Our target is a DUF2344 domain-containing protein from Bacillota, possibly just one domain of it: MGQVFAVSNYIIKYSKGDSVKYISHLDFVRTFHRAARRGGLLMEYSGGFNPHPVMTIAMPLSVGVTSETEYMKIGFLEDYTEEEIKSRLNAAFPEGLFVIAVKKLTEKEKMFSKINKVVYKTEIECNDSRLFDSDAFLSNKQLLVMKKTKSGEKEADIRPYIYEFEAKKSEKNKIEVKMCLAAGNDYNLKVETVLAAMEKYSEGFEITFSMSHRVKILADDKEIL

And here is our starting minibinder, 80 residues long: GLTPDEAVEEFVENNETISLEDFKELDKDDISELFIALVSYLMILGGDAEEFENIPVSKKSVEEKFEIYQKLTSVIKENQ

A model of the two together, with the target as the first chain:
Amino acid sequence: MGQVFAVSNYIIKYSKGDSVKYISHLDFVRTFHRAARRGGLLMEYSGGFNPHPVMTIAMPLSVGVTSETEYMKIGFLEDYTEEEIKSRLNAAFPEGLFVIAVKKLTEKEKMFSKINKVVYKTEIECNDSRLFDSDAFLSNKQLLVMKKTKSGEKEADIRPYIYEFEAKKSEKNKIEVKMCLAAGNDYNLKVETVLAAMEKYSEGFEITFSMSHRVKILADDKEIL
Amino acid sequence: GLTPDEAVEEFVENNETISLEDFKELDKDDISELFIALVSYLMILGGDAEEFENIPVSKKSVEEKFEIYQKLTSVIKENQ
């Protein structure tokens, strides 16, 4: 029987800014591990031949997307205060990573399984913003988009999974969109899929660049922290 | 039976998957927590989790969910 530690579990809310938006998921985990080590935080590791940090990221964040609302569950081998974890990680993080909040878990909670919605703000560059009409777009009874699967491509109707969509035309070639999309284990609607539908259902409208920011993750319609 | 955390720990440490019998004892939320943790582990290993991001797990029978569990653990083993 190996050594038994009094493992303490925490939820960490953190942001990923512009300077780190293109790092791989593996590189993010390595960066987090280095910050914890520099801060003297003793992370729990798995056993076996290939130990790894005991951590659960609530949902993937696409490369190139920034966020003010990422969550992870993580285990430490000691009972650190929430402020110790926050301050030590923030002192060691590179620019672009920031711990917003830490909450110690006193019992098993199924909060990540309750995630059902994500809010994004997306800045769109396009050929002509006048070619896109958000009321017309949202009035479609179906929004059929081709999705790539392991078995090939198939049409999916994404309209039921767009809960909120507000577009503002800031310039002739720019649209700012705030959208609330289905997320989690029931359905996960990516921003890119919505953008594809915007082009498909708007004659002549072409998106040349987009940049998205994740604003909120909701579990049972409430923020986790 | 095993909790989602215990099932993940057993798989990660010992490459032991749970049986269909034990899987059936997990409620819907437990299965969701199990999948979230396994997908997170695959991402941590640097594996491609894209296949598992958009599957509407809650709409599936317990047998279909178990097939996904078996496929997901198999893909994870390939990336270890």
């Amino acid at each position: 029987m190996g050594q038994v530690f009094a493992v303490s579990n925490y939820i960490i809310k953190y942001s990923k800014g512009d300077s780190v938006k293109y790092i791989s998921h593996l590189d993010f985990v390595r960066t987090f591990h280095r910050a914890a080590r520099r801060g003297g935080l003793l992370m729990e590791y798995s056993g076996g031949f290939n130990p790894h940090p005991v951590m659960t990221i609530a949902m993937p964040l696409s490369v190139g997307v920034t966020s003010e609302t990422e969550y992870m569950k993580i285990g430490f081998l000691e009972d650190y205060t929430e402020e110790e974890i926050k301050s030590r990680l923030n002192a060691a993080f590179p620019e672009g990573l920031f711990v917003i909040a830490v909450k110690k878990l006193t019992e098993k909670e199924k909060m990540f399984s309750k995630i059902n919605k994500v809010v994004y703000k997306t800045e769109i560059e396009c050929n002509d913003s006048r070619l896109f009409d958000s009321d017309a777009f949202l009035s479609n009874k179906q929004l059929l988009v081709m999705k790539k699967t392991k078995s090939g491509e198939k049409e999916a109707d994404i309209r039921p999974y767009i809960y909120e969509f507000e577009a503002k035309k800031s310039e002739k070639n720019k649209i700012e969109v705030k959208m609330c999309l289905a997320a989690g284990n029931d359905y996960n609607l990516k921003v890119e899929t919505v953008l594809a539908a915007m082009e498909k259902y708007s004659e002549g409208f072409e998106i040349t660049f987009s940049m998205s920011h994740r604003v909120k993750i909701l579990a049972d319609d409430k923020e986790i922290l | 039976g095993l909790t989602p955390d215990e099932a993940v720990e057993e798989f990660v440490e010992n490459n032991e998957t749970i049986s269909l019998e034990d899987f059936k004892e997990l409620d819907k939320d437990d299965i969701s927590e199990l999948f979230i943790a396994l997908v997170s582990y695959l991402m941590i290993l640097g594996g491609d989790a894209e296949e598992f991001e958009n599957i509407p797990v809650s709409k599936k029978s317990v047998e279909e969910k178990f097939e996904i569990y078996q496929k997901l653990t198999s893909v994870i083993k390939e990336n270890q």

Whenever I speak of a structure or an effect on binding, I mean something computed, not measured.

Let's look at the site. The binder's third helix lies across the target's strand at M55, T56 and I57. One end reaches the target's H25, V29 and H52, and the other meets its lysine-rich stretch from K108 to K114. The binder's first helix sits alongside, near target G47, and a binder loop approaches target N185 and D186. Each variant makes one substitution in the best design so far, which I'll call the parent.

## Variant 1: S40I

Following S40I, the target is predicted to be bound far worse than by the parent. The serine, in the third helix, rests against target T56 and hydrogen-bonds to the backbone of target I57. With isoleucine, the binder cannot be placed reliably. A branched hydrocarbon cannot make that bond, and it probably crowds the strand too.

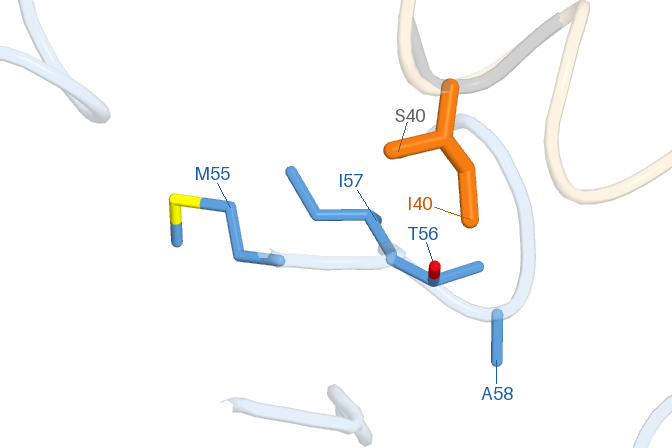
S40I laid onto the parent's pose near target M55 to A58, with the old side chain gray, the new one orange and the target's residues blue. Only one of the repeated predictions is pictured each time, with dashes for its possible hydrogen bonds; the text counts only contacts that most of the models share.

## Variant 2: I44F

In the I44F variant, predicted recognition of the target is intact. Farther along that helix, isoleucine touches target V29 and M55, whereas phenylalanine leans on target H52 and P53. One set of packing contacts seems to replace another, and we keep the parent.

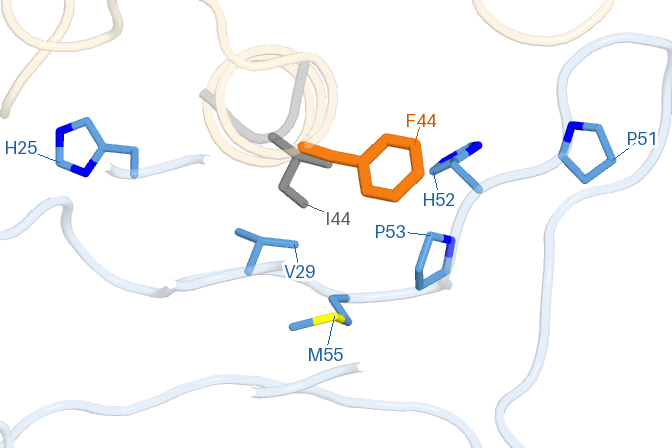
I44F among target H25, V29, H52, P53 and M55.

## Variant 3: K59Q

If we introduce K59Q, binding is expected to stay about the same. This loop lysine hydrogen-bonds to target Y161, while glutamine finds no lasting partner. That bond apparently contributes little, and the parent stays.

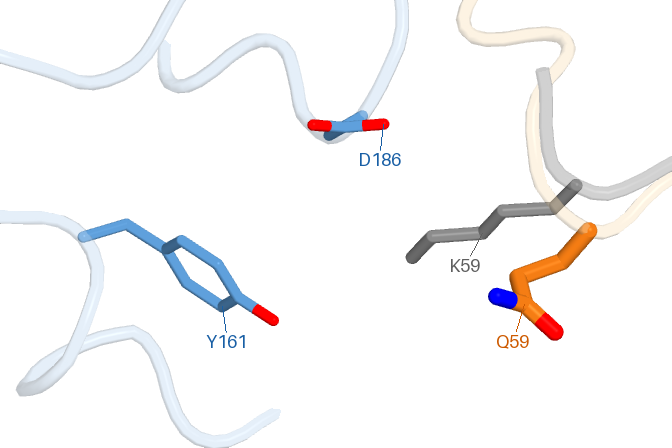
K59Q beside target Y161 and D186.

## Variant 4: I36F

Following I36F, modelled binding is far weaker. The isoleucine, in the third helix, nestles against target F112, and the variant has no dependable docking position. Both side chains are hydrophobic, so the likely problem is fitting a larger, rigid ring.

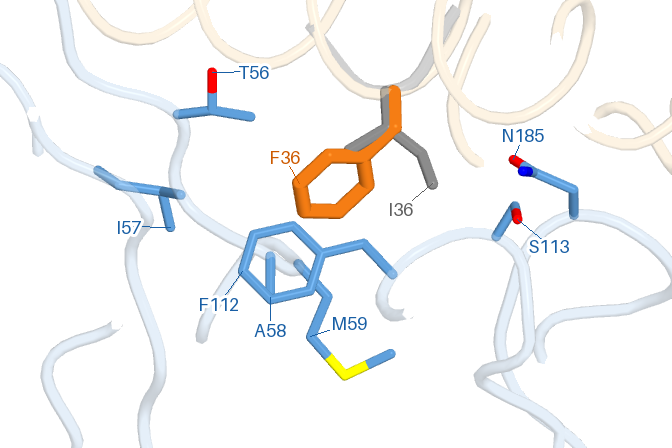
I36F superimposed on the parent's pose, near target T56 to M59, F112 and S113.

## Variant 5: P56R

In the P56R variant, computed recognition is poorer. The loop proline only grazes target N185 and D186. Arginine lies against target Y187 and hydrogen-bonds to target Y161, which loses its bond to binder K59. The new contacts don't explain the decline; perhaps proline's rigidity helps shape the loop.

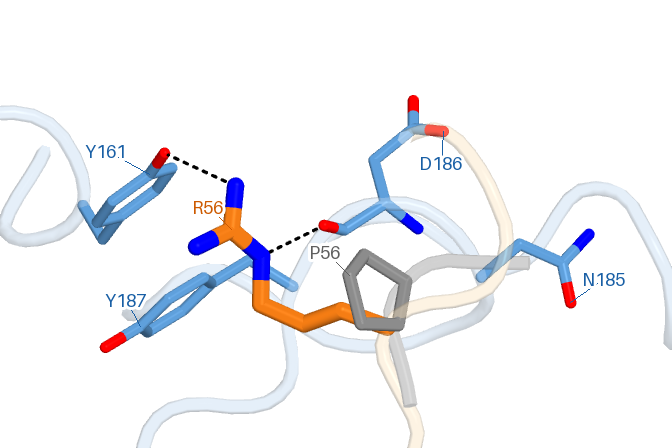
P56R with target Y161, N185, D186 and Y187.

## Variant 6: S32A

If we put S32A into the binder, predicted binding hardly moves. Early in the third helix, serine touches target S113. Alanine keeps that contact and also meets target N185, so the hydroxyl looks dispensable. With no clear gain, we retain serine.

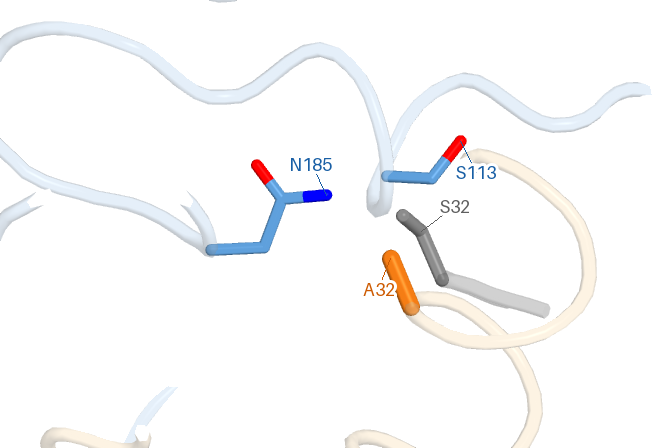
S32A next to target S113 and N185.

## Variant 7: D30Y

Following D30Y, we expect the target to be held far more weakly. Near the start of the third helix, aspartate forms a salt bridge with target K110. Tyrosine removes the charge and adds bulk, and no trustworthy pose emerges, so we cannot separate those effects.

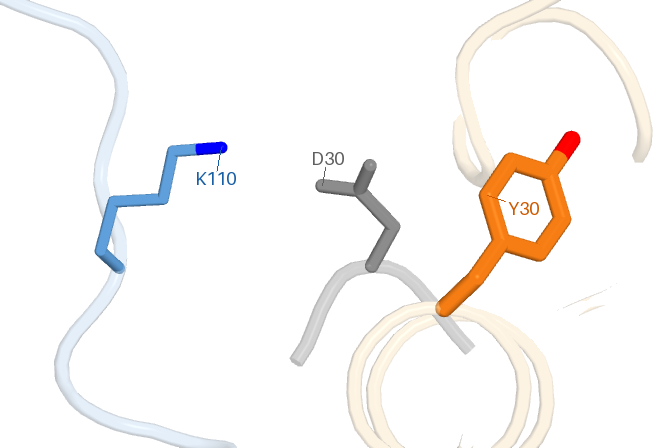
D30Y with target K110.

## Variant 8: S32N

In the S32N variant, recognition is predicted to be poorer. Where serine touches target S113, asparagine touches both S113 and N185, just as alanine does. The contacts therefore don't account for the loss, though the position may prefer a small side chain.

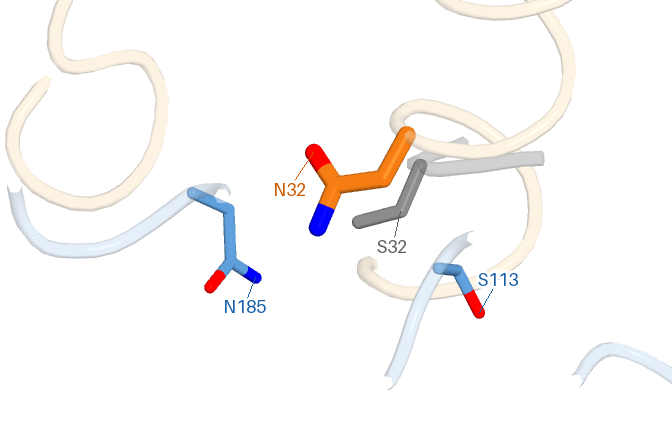
S32N next to target S113 and N185.

## Variant 9: E9R

If we introduce E9R, binding is predicted to improve. This glutamate in the first helix has no stable partner, but arginine forms a salt bridge with target E44. Reversing the charge plausibly turns mild repulsion into attraction. Binder E13 also gains contact with target S46, while binder D5 loses its bridge to target K108. This variant becomes the parent.

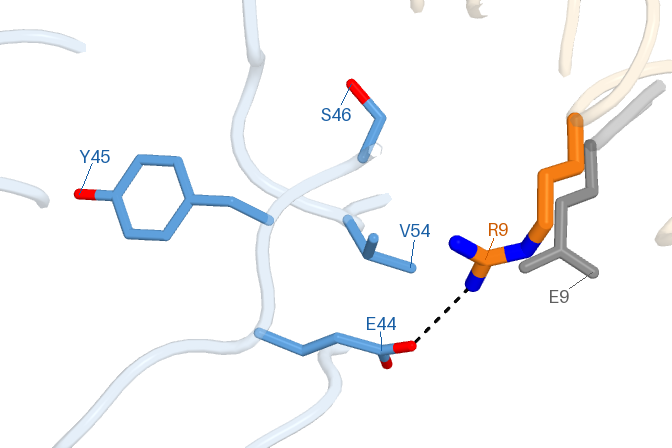
E9R near target E44, Y45, S46 and V54.

## Variant 10: E33W

Following E33W, computed binding falls far below the parent's. From the third helix, glutamate hydrogen-bonds to the target's backbone at F112 and S113, and to the S113 side chain. Tryptophan makes no persistent contact, the binder shifts, and its links from D30 to target K110 and from N54 to target N188 disappear. The large ring probably cannot fit this polar niche.

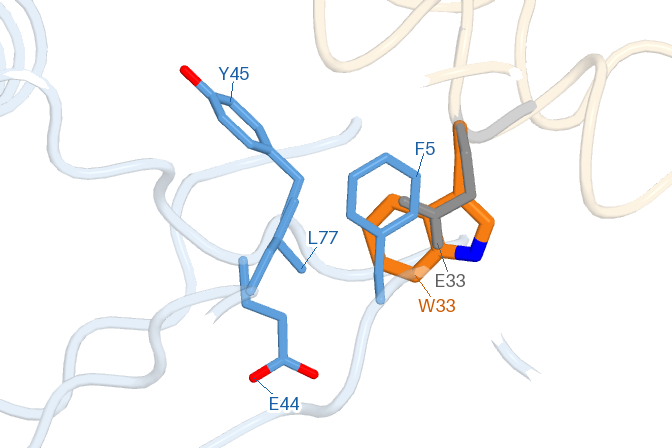
E33W with the parent laid onto the variant's pose, showing target F5, E44, Y45 and L77.

## Variant 11: I44N

In the I44N variant, modelled recognition is better. Like isoleucine, asparagine touches target V29, but it also hydrogen-bonds to target H25 and to the backbone of target M55. So a spot that accepts isoleucine or phenylalanine offers polar partners as well, and an amide seems to suit them better. We carry I44N forward with E9R.

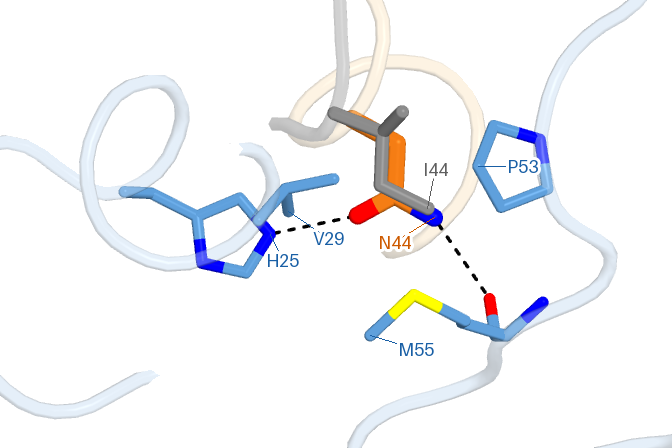
I44N among target H25, V29, P53 and M55.

## Variant 12: D30Y

If we introduce D30Y into this newer parent, binding is expected to weaken greatly. Aspartate's bridge to target K110 goes, and tyrosine finds no steady replacement. Binder D27 and E33 also lose hold of that lysine, and binder S32 leaves target S113. The disturbance appears to spread around this end of the helix.

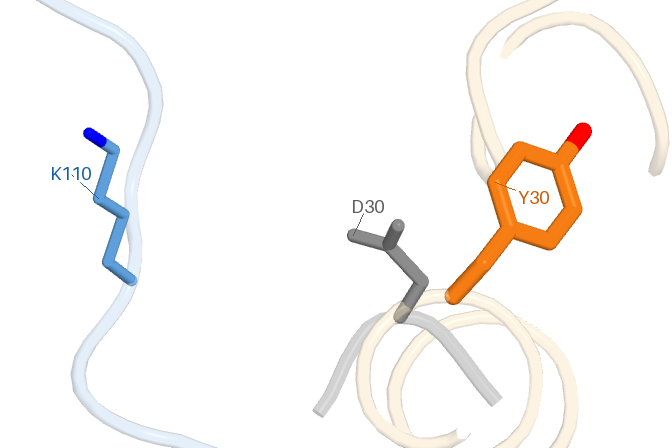
D30Y in the E9R/I44N background, with target K110.

## Variant 13: V57L

Following V57L, the target is predicted to be bound about as well as by the parent. Both loop residues touch target N185, and the backbone hydrogen bond moves from there to target D186. Contacts elsewhere are exchanged too, apparently evenly, and we keep valine.

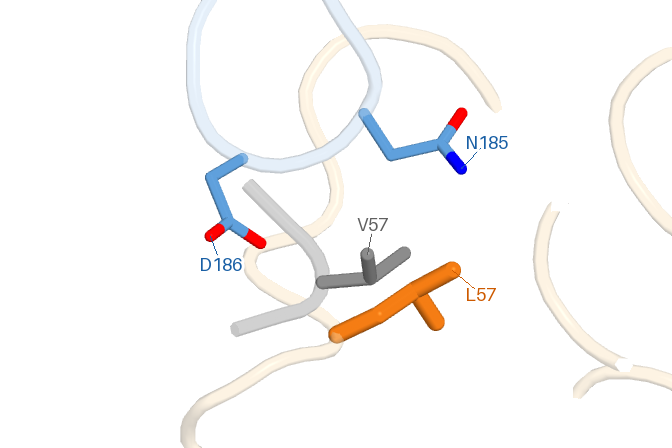
V57L beside target N185 and D186.

## Variant 14: E33D

In the E33D variant, computed recognition is intact. The shorter acid gives up glutamate's hydrogen bonds to target F112 and S113. It pairs with target K108 instead, which may compensate, although it sits near the like charge of target E109. Notice that binder D27 and D30 both lose their bridges to target K110 without an overall penalty. That suggests D30Y costs more than just a salt bridge. The parent stays.

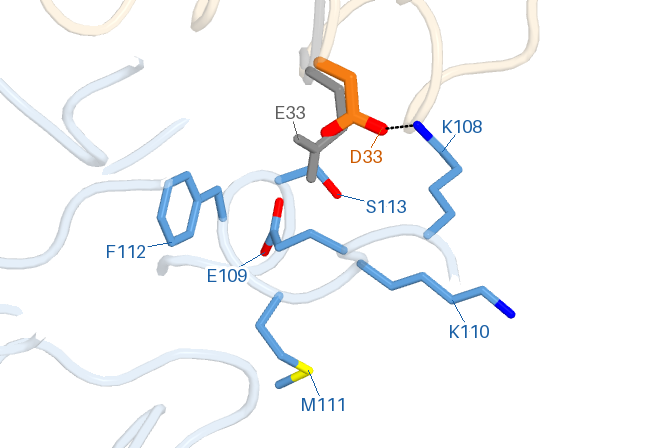
E33D along the target stretch from K108 to S113.

## Variant 15: S32A

If we make S32A in the current parent, predicted binding again stays about level. Here serine also hydrogen-bonds to target N185. Alanine drops that bond and still touches target S113, so small size seems to matter more than the hydroxyl. Serine remains.

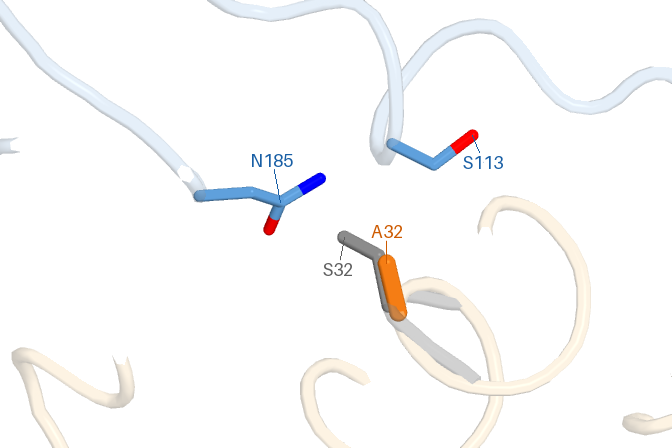
S32A in the E9R/I44N background, with target S113 and N185.

## Variant 16: E13H

Following E13H, the target is predicted to be bound better than by the parent. In the first helix, glutamate hydrogen-bonds to the backbone of target G47. Histidine instead bonds to target E44 and the backbone of target Y45. Meanwhile, binder R9 gains a hydrogen bond to target N9, and binder V12 pairs backbone to backbone with target G47. Replacing an acid with a hydrogen-bond donor near target E44 probably helps this helix settle, despite a few contacts lost elsewhere. We keep the substitution.

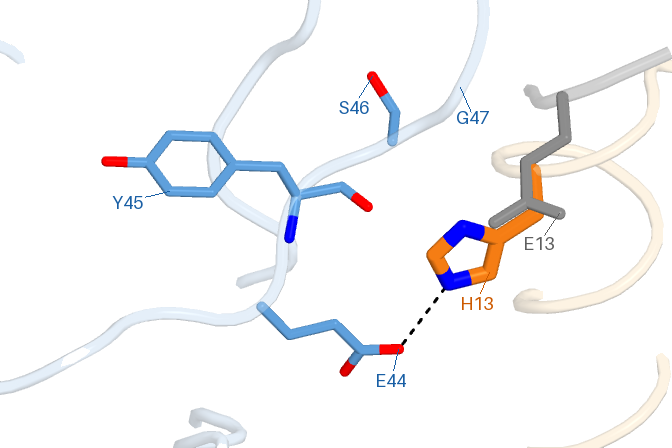
E13H beside target E44, Y45, S46 and G47.

## What this target wants

The best design of the series is E9R/E13H/I44N, with a confidently modelled interface and predicted binding far better than at the start.

Here is its sequence: GLTPDEAVREFVHNNETISLEDFKELDKDDISELFIALVSYLMNLGGDAEEFENIPVSKKSVEEKFEIYQKLTSVIKENQ

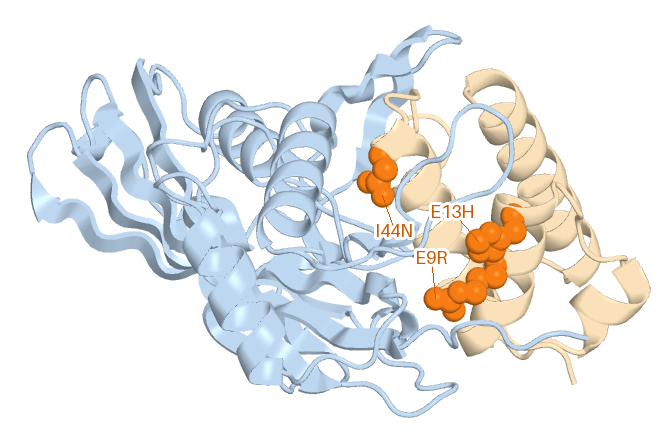
The whole complex, with the target pale blue, the binder pale orange and the E9R/E13H/I44N side chains as orange spheres.

So what do the predictions favor? At the center, they favor a closely fitted third helix, with isoleucine at 36 against target F112, a small hydroxyl at 40 bonding to the target's strand, and an amide at 44 reaching target H25 and the M55 backbone. On the first helix, they favor arginine at 9 and histidine at 13 over acids, both engaging target E44. Facing the target's lysine-rich stretch, they favor aspartate at binder position 30, either acid at 33, and serine or alanine at 32.

The binder's loop tolerates leucine at 57 or glutamine at 59, but fares better with proline than arginine at 56. Above all, the predictions argue against adding bulk at binder positions 30, 33, 36 and 40, where every larger side chain tried sharply weakens modelled binding.